Designing a minibinder against the floral homeotic protein GLOBOSA

The starting design is a 64-residue minibinder with three strands followed by a helix, and it has no well-defined position on its target, the flowering-plant protein GLOBOSA. All structures and binding effects here are computed, not measured.

Starting design: DRMIALLLVYLPSRGRVRPIVIIADDDGVTVYEGDDVDIDEVFSILFRELAYKNNVDPSRYSLN

Target: MGRGKIEIKRIENSSNRQVTYSKRRNGILKKAKEISVLCDARVSVIIFASSGKMHEFSSTSLVDILDQYHKLTGRRLWDAKHENLDNEINKVKKDNDNMQIELRHLKGEDITSLNHRELMMLEDALDNGLTSIRNKQNDLLRMMRKKTQSMEEEQDQLNWQLRQLEIASMNRNMGEIGEVFHQRENEYQTQMPFAFRVQPMQPNLQERF

Modelled complex:
């Protein structure tokens, strides 16, 4: 908006409620009619909404007032740049509508109007999409299986390492037991022979240490 | 929601067309009028908002 603007006229205090588009539009049109009468003026109103629709009203020919604006100011309000952008906006809206229709067809909706060829093309598109989804699912399953296998291999390696440490600990303990037995056996040979091996049920032990 | 209204007021006795711009949103209504209104900027703002709402890049069309 330009510099040096006239002070903002605020309406909020007269209404703290949201005002619908239609109510605002009708208010603007009523004001335009009042200006036309009170000022003996010709008024054209062009209303643009965020919905993308344009509404216009003119107390006289809109084309005539736009022509007068062009004659008096040298400016055109609607030129080639605006037309090109408006055309692009309309094209995007049309493409979006068509994509929504195609999406509904892919969901099996509104297909009763399609001929045999169109139904065959739709079936082919669905088959291709399903194949792609299945391939992705298989890829995910393969990745999950590799992760599980890797975790199982790590667990097996850790269990093997634990078993090796247990075996080494048992060998050190057995060596220590042998040293004690060897010392006691030497003492027995000085006094008395080695104590017999125990186990009514054997292999197993005490001792020492 | 945002609404922009452009009023062109032709005053035959003065030989002038005066633009009035009304911008309404959830916060209130703002009125711009007189010779200080840059009408080209108003159209640029309007079409830029319409383009964004419709997923069109307005920079390709030299609308700031």
């Amino acid at each position: 908006m330009g510099r040096g603007k006239i002070e903002i006229k605020r309406i909020e205090n007269s209404s703290n409620r949201q005002v619908t588009y239609s109510k605002r539009r009708n208010g603007i049109l009523k004001k335009a009619k009042e200006i036309s009468v009170l000022c003996d003026a010709r008024v054209s109103v062009i209303i643009f909404a965020s919905s993308g629709k344009m509404h216009e009203f003119s107390s006289t020919s809109l084309v005539d007032i736009l022509d007068q604006y062009h004659k008096l100011t040298g400016r055109r309000l609607w030129d080639a740049k605006h037309e090109n952008l408006d055309n692009e906006i309309n094209k995007v809206k049309k493409d979006n509508d068509n994509m929504q229709i195609e999406l509904r067809h892919l969901k099996g909706e509104d297909i009763t109007s399609l001929n045999h060829r169109e139904l065959m093309m739709l079936e082919d598109a669905l088959d291709n999409g399903l194949t792609s989804i299945r391939n992705k699912q298989n890829d995910l399953l393969r990745m999950m299986r590799k992760k599980t296998q890797s975790m199982e291999e790590e667990q097996d390696q850790l269990n093997w390492q634990l078993r090796q440490l247990e075996i080494a600990s048992m060998n050190r303990n057995m060596g220590e037991i042998g040293e004690v037995f060897h010392q006691r056996e030497n003492e027995y040979q000085t006094q008395m022979p080695f104590a017999f091996r125990v186990q009514p049920m054997q292999p197993n032990l005490q001792e020492r240490f | 929601d945002r609404m922009i209204a452009l009023l062109l007021v032709y005053l035959p006795s003065r030989g002038r067309v005066r633009p009035i711009v009304i911008i309404a949103d959830d916060d209130g209504v703002t009125v711009y009028e007189g010779d200080d209104v840059d009408i080209d900027e108003v159209f640029s703002i309007l079409f830029r908002e319409l383009a964004y709402k419709n997923n069109v890049d307005p920079s390709r069309y030299s609308l700031n």

Each trial makes substitutions in the running best binder, initially the starting design, and is compared with it.

Trial 1 modifies the binder through Asp40Glu/Lys53Gln, and its predicted affinity holds steady. Both positions lie in the helix, where one substitution lengthens an acidic side chain and the other removes a positive charge. Neither design settles clearly onto the target, so there are no reliable contacts to compare.

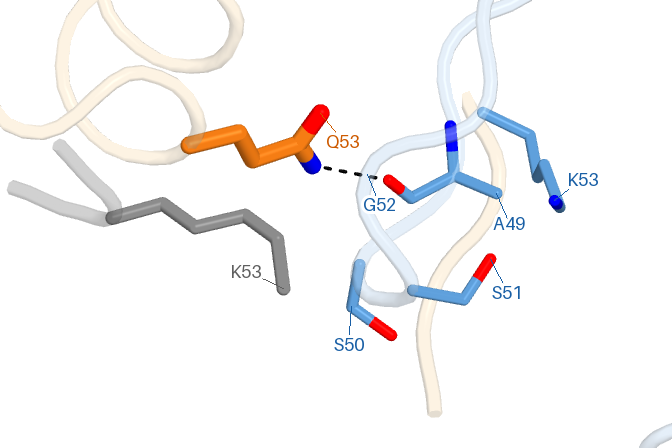
Binder Lys53Gln, with the old side chain gray and the new one orange, near target Ala49 through Lys53 in blue. Here and below, any dashes link polar atoms that lie close in one sampled model; the text follows the consensus of the predictions, so the two can differ.

In trial 2, with Asp1His/Val9Ala, predicted binding stays put. The binder loses an acid at its N-terminus and some hydrophobic bulk from its first strand. Its placement remains uncertain, and neither substitution is kept.

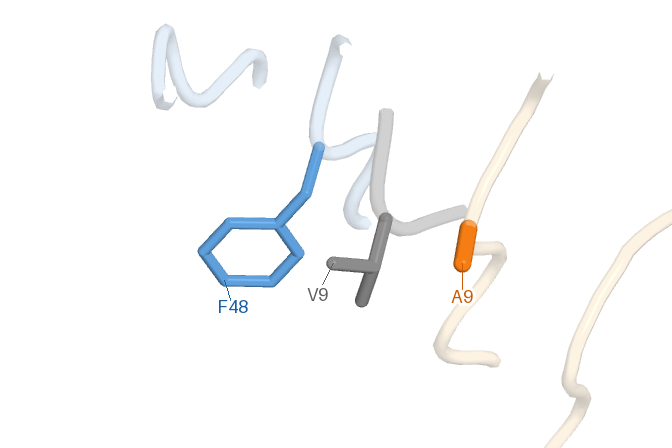
Binder Val9Ala near target Phe48.

Versus the running best, the Asp1Leu/Asp36Pro variant of trial 3 is predicted to be the weaker binder. Two loop acids give way to a hydrophobic side chain and a backbone-restricting proline. Without a dependable pose for either design, contacts cannot explain the decline.

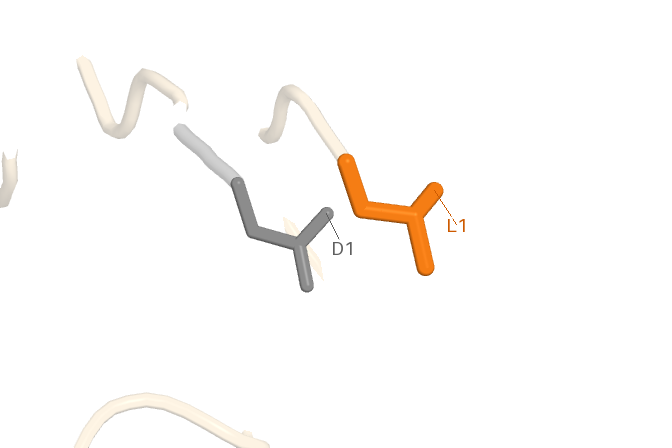
Binder Asp1Leu, with no target residue close enough to draw.

Trial 4 introduces Asp26Glu/Asp40Pro, and modelled affinity is about unchanged. The first substitution preserves a loop charge. The second puts proline near the start of the helix, where it is generally easier to accommodate than in the middle. The pose is still unresolved, and the starting design remains the running best.

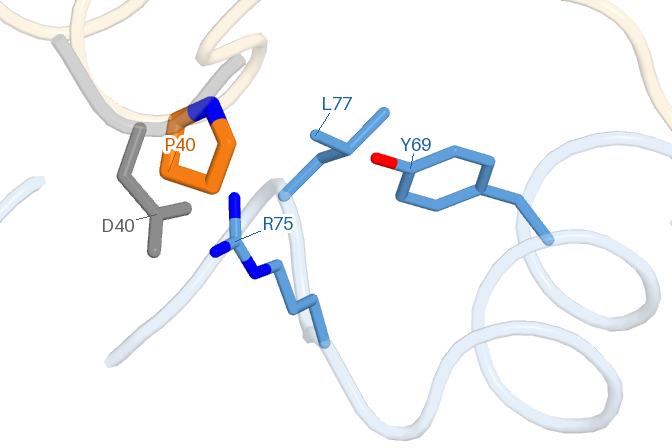
Binder Asp40Pro near target Tyr69, Arg75 and Leu77.

In trial 5, with Phe47Leu/Glu49Gln, predicted binding goes up. The previously unplaced binder now takes a definite position. On its helix, Leu47 rests against target Lys81, His82 and Leu85, while Gln49 lies against target Phe48. Leucine may fit that helical surface better than a rigid ring, and a neutral amide may be easier to tuck beside phenylalanine than an acid. Their separate contributions are unknown. Both are carried forward in the new running best.

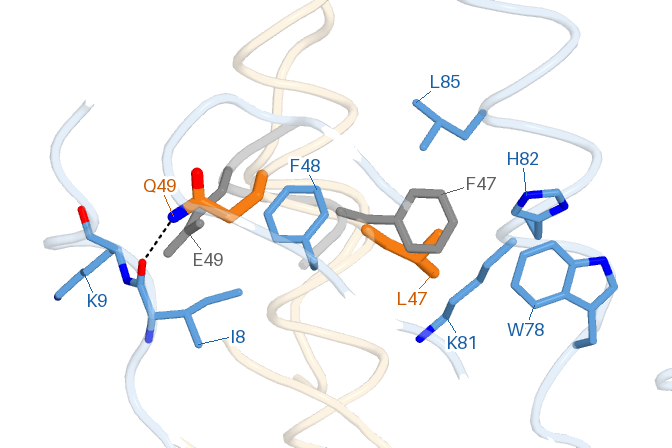
Binder Phe47Leu/Glu49Gln near target Phe48, Trp78, Lys81, His82 and Leu85.

Against this running best, the Asp1Met/Arg2Lys variant of trial 6 is expected to bind about equally well. Binder Asp1 only grazes target Arg24 and Ser50, whereas methionine meets target Tyr21. Binder Lys2 keeps the backbone pairing with target Ser50 but loses arginine's hydrogen bond to the backbone of target Glu7. Elsewhere, the binder gains a salt bridge to target Arg10 and backbone bonds to target Ile11 and Asn13. These additions bring no clear net benefit, and the pair is not kept.

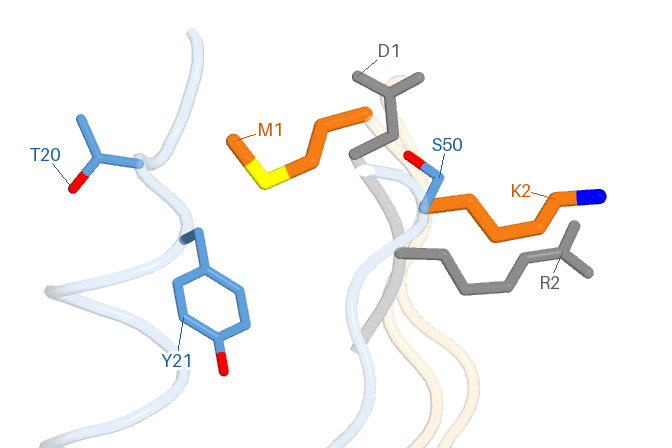
Binder Asp1Met/Arg2Lys near target Thr20, Tyr21 and Ser50.

Trial 7 alters the binder through Gln49Ser/Val56Asn, and its predicted affinity falls. In the running best, Gln49 touches target Phe48, and Val56, in the loop after the helix, sits against target Leu85, Glu88 and Ile89. The variant has no settled pose. Serine may be too short to reach the ring, or asparagine too polar for that largely hydrophobic patch.

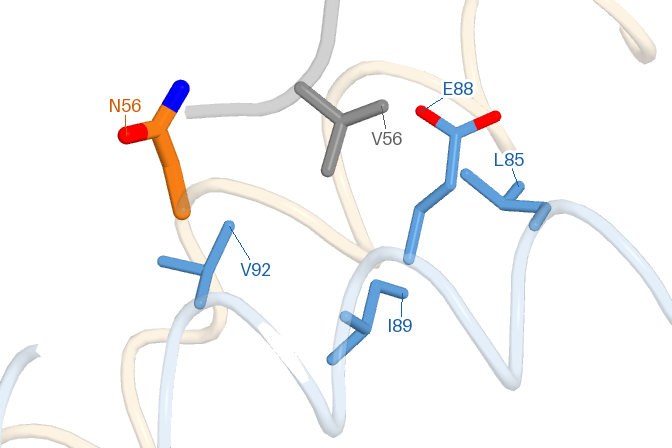
Binder Val56Asn near target Leu85, Glu88, Ile89 and Val92.

In trial 8, with Ile22Arg/Lys53Glu, computed binding drops sharply. Binder Ile22, on the second strand, normally meets target Ile28, and the variant can no longer be placed reliably. Forcing a charge into that hydrophobic contact is a plausible cause. Binder Lys53 has no consistent target partner at this stage, though reversing its charge could also contribute.

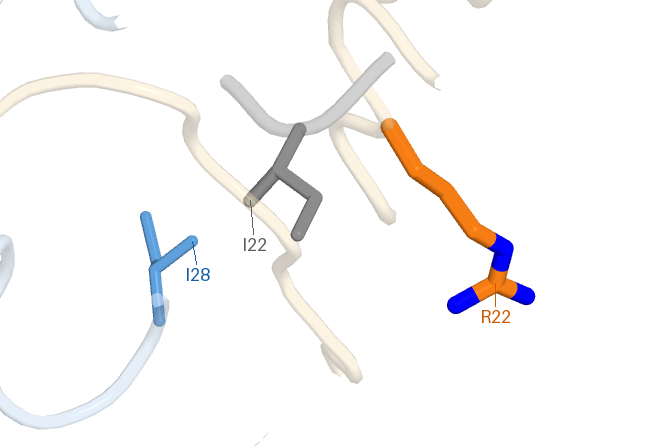
Binder Ile22Arg near target Ile28.

Compared with the running best, the Ala5Ile/Asp35Tyr variant of trial 9 is predicted to bind far more weakly. Binder Ala5, on the first strand, fits against target Ile28 and Ile47, while loop residue Asp35 only brushes target Met1. The variant's pose is uncertain. The space around alanine may be too tight for a branched side chain, although the tyrosine cannot be ruled out.

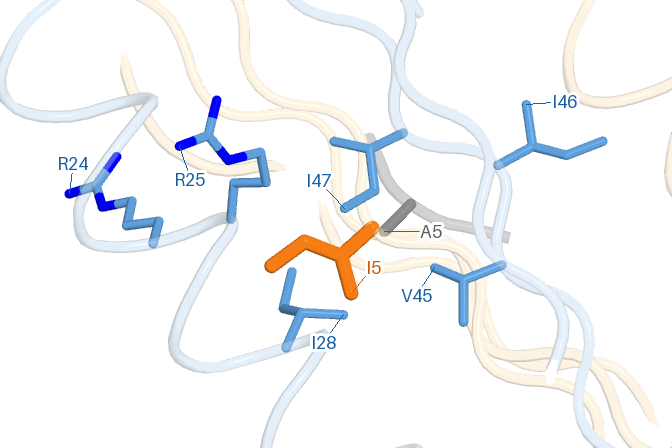
Binder Ala5Ile near target Arg24, Ile28, Val45 and Ile47.

Trial 10 brings in Leu7Tyr/Asn54Trp, and modelled affinity declines. Before the change, Leu7 on the binder's first strand contacts target Val45, and Asn54 on its helix contacts target Ile89. Afterward, no clear docking emerges. Both replacements are large aromatics, so crowding at either site is a reasonable guess.

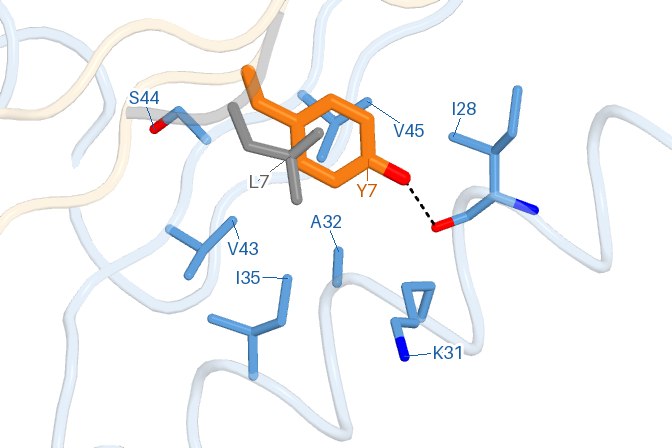
Binder Leu7Tyr near target Ile28, Ile35, Val43 and Val45.

In trial 11, with Asp25Tyr/Ile39Ser, predicted binding goes down steeply. Binder Asp25, on the second strand, hydrogen-bonds through its backbone to target Arg24, and Ile39, early in the helix, nestles against target Tyr69 and Leu77. The variant loses its defined position. Tyrosine could in principle keep a backbone bond, so the loss of hydrophobic bulk at position 39 seems the likelier cause.

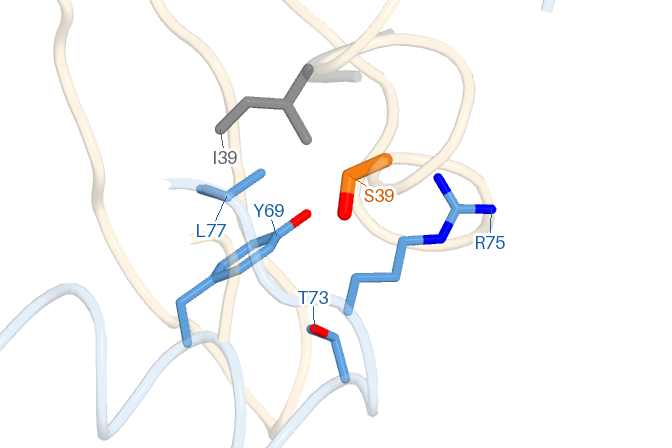
Binder Ile39Ser near target Tyr69, Thr73, Arg75 and Leu77.

Versus the running best, the Met3Asp/Ile4Met variant of trial 12 is expected to be the weaker binder. On the binder's first strand, Met3 lies among target Tyr21, Arg24, Ile28 and Ile47. Its neighbour Ile4 touches target Ile8 and pairs with the backbone of target Phe48. The variant has no trustworthy pose. A short, charged aspartate probably suits methionine's mostly nonpolar site poorly, and losing a strand-favoring isoleucine may add to the cost.

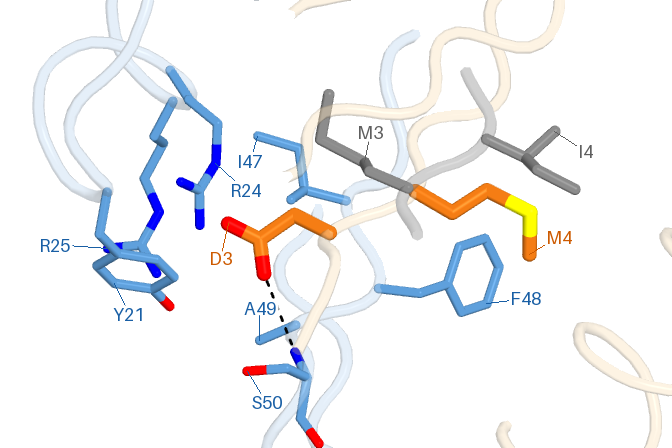
Binder Met3Asp/Ile4Met near target Tyr21, Arg24, Ile47 and Phe48.

Trial 13 modifies the binder through Arg2Ile/Asp38Leu, and its computed affinity falls. Binder Arg2 hydrogen-bonds to the backbones of target Glu7 and Ser50, while Asp38 makes only glancing contact with target Gly4. With both loop charges replaced, the placement becomes unclear. One or both sites may prefer a polar residue, but the contacts do not settle this.

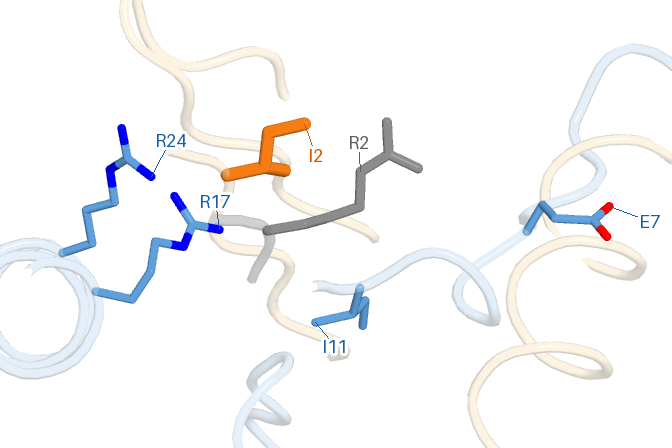
Binder Arg2Ile near target Glu7, Ile11, Arg17 and Arg24.

In trial 14, with Asp1Tyr/Leu8Thr, predicted binding goes down. Binder Asp1 hardly engages the target, but Leu8, on the first strand, pairs with the backbone of target Ser44 and leans on target Ile65. The variant does not dock in a definite way. Threonine generally suits strands, yet it may be too short and polar to replace leucine's contact.

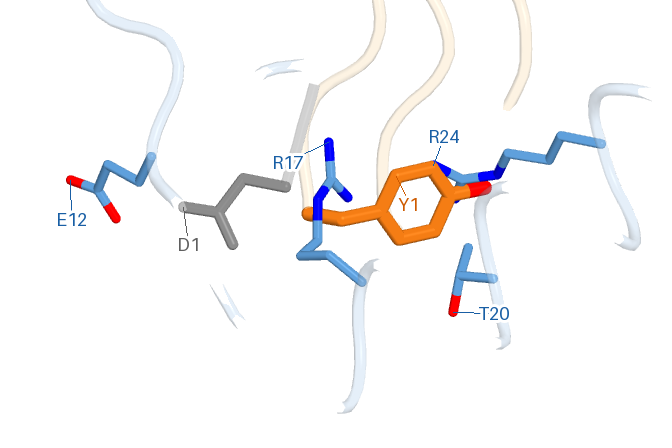
Binder Asp1Tyr near target Glu12, Arg17, Thr20 and Arg24.

Relative to the running best, the Asp1Ser/Phe43Asp variant of trial 15 is predicted to bind more weakly. Binder position 1 is peripheral, whereas Phe43, in the helix, presses against target Leu77 and Trp78. The variant's position is unresolved. Aspartate may lose that packing while also bringing a negative charge near target Asp79.

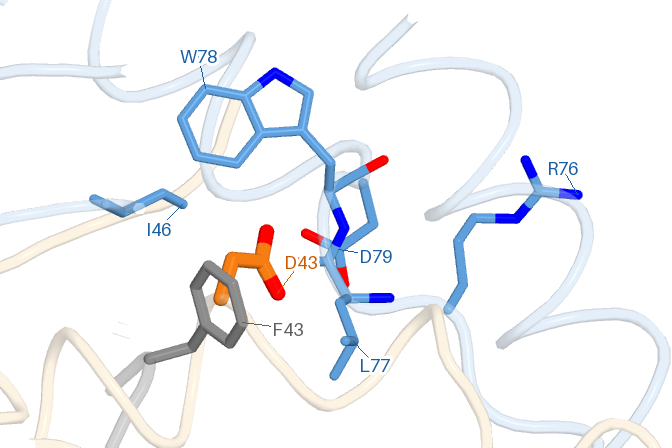
Binder Phe43Asp near target Leu77, Trp78 and Asp79.

Trial 16 introduces Ile39Leu/Phe43Gln, and predicted affinity rises greatly. Binder position 39 trades contacts with target Tyr69 and Leu77 for packing against target Arg75. Where binder Phe43 rested on target Leu77 and Trp78, Gln43 lies against target Leu77 and His82. It also hydrogen-bonds to target Asp79, to the backbone of target Arg76 and Leu77, and through its own backbone to target His82.

The pose shifts as well. Binder Val42 and Leu46 reach target Leu77, and binder Ile45 reaches target Ile46. Meanwhile, binder Leu46 and Gln49 leave target Phe48, and binder Ala5 leaves target Ile28. Glutamine plausibly suits the target loop because its neutral amide can donate hydrogen bonds, which the side chains of phenylalanine and aspartate cannot. The gain nevertheless belongs to the pair, and both substitutions enter the running best.

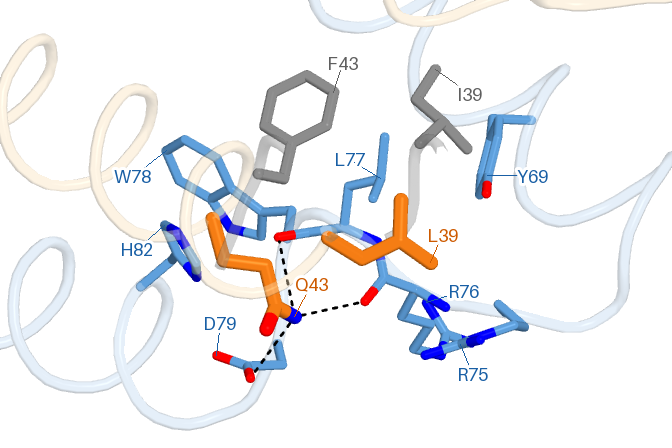
Binder Ile39Leu/Phe43Gln near target Arg75, Arg76, Leu77, Asp79 and His82.

In trial 17, with Thr30Tyr/Ile45Trp, modelled binding drops sharply. Binder Thr30, on the third strand, has no regular partner, whereas tyrosine touches and hydrogen-bonds to target Arg10. In the helix, Ile45 contacts target Ile46 and Phe48, but tryptophan keeps only the latter. Other contacts appear, including a salt bridge from binder Asp40 to target Arg75. However, binder Tyr10 loses target Ile65, binder Val42 loses target Leu77, and binder Gln43 loses its bond to the target Arg76 backbone. The bulky tryptophan may disturb a central fit that the added contacts cannot make up for.

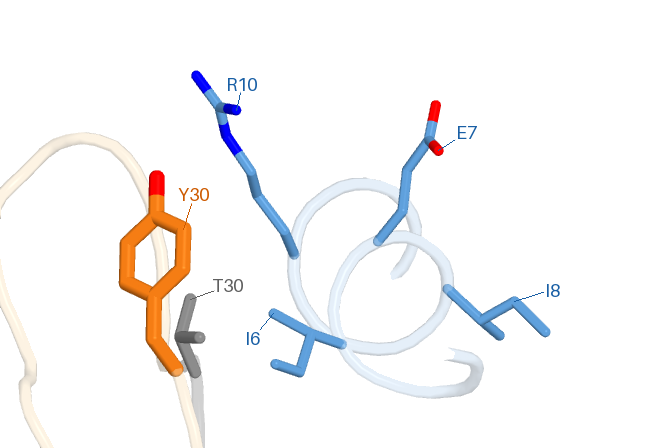
Binder Thr30Tyr near target Ile6, Glu7, Ile8 and Arg10.

Versus the running best, the Arg2Lys/Thr30Val variant of trial 18 is predicted to be about as good a binder. Lysine preserves both the charge at position 2 and its backbone pairing with target Ser50. Valine at position 30, like threonine, makes no lasting contact with the target. Neither substitution is kept.

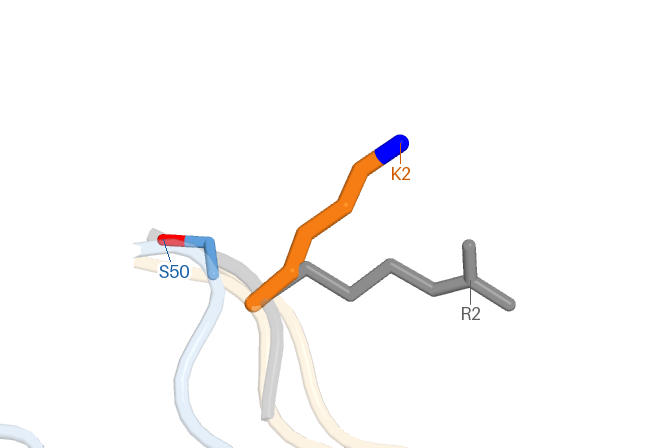
Binder Arg2Lys near target Ser50.

The best design overall comes from trial 16. It carries Ile39Leu/Phe43Gln/Phe47Leu/Glu49Gln, has a confidently modelled interface, and is predicted to bind far better than the starting design.

Final design: DRMIALLLVYLPSRGRVRPIVIIADDDGVTVYEGDDVDLDEVQSILLRQLAYKNNVDPSRYSLN

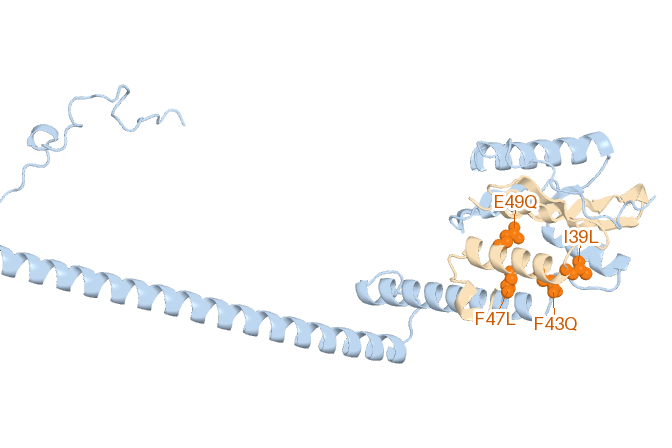
The whole final complex, with the target pale blue, the binder pale orange and the side chains that differ from the start as orange spheres.

The predictions favor a binder that extends the target's sheet and lays a helix beside it. Binder positions 2, 4, 6, 8 and 10 pair through their backbones with target Ser50, Phe48, Ile46, Ser44 and Arg42, respectively. Around that pairing, they favor hydrophobic side chains of fitting size: binder Met3 and Ile22 against target Ile28, a small Ala5 against target Ile47, and Leu7 and Leu8 against target Val45 and Ile65.

Along the binder helix, the favored pattern is aliphatic at positions 39, 45 and 47, with neutral amides at 43 and 49. Binder Gln43 hydrogen-bonds to the target loop from Arg76 to Asp79, and in the final pose Gln49 bonds to target Glu56, which also forms a salt bridge with binder Lys53. Farther along, binder Leu50, Asn54 and Val56 cover the target helix around Ile89.

Because substitutions come in pairs, the cautions for single positions are inferences. The predictions argue against charge at binder positions 3 and 22, an acid at 43, extra bulk at 5, 7, 45 and 54, and small polar residues at 8, 39, 49 and 56. They tolerate conservative changes at positions 2 and 30, and they favor preserving the central strand and helix contacts over adding new ones at the edges.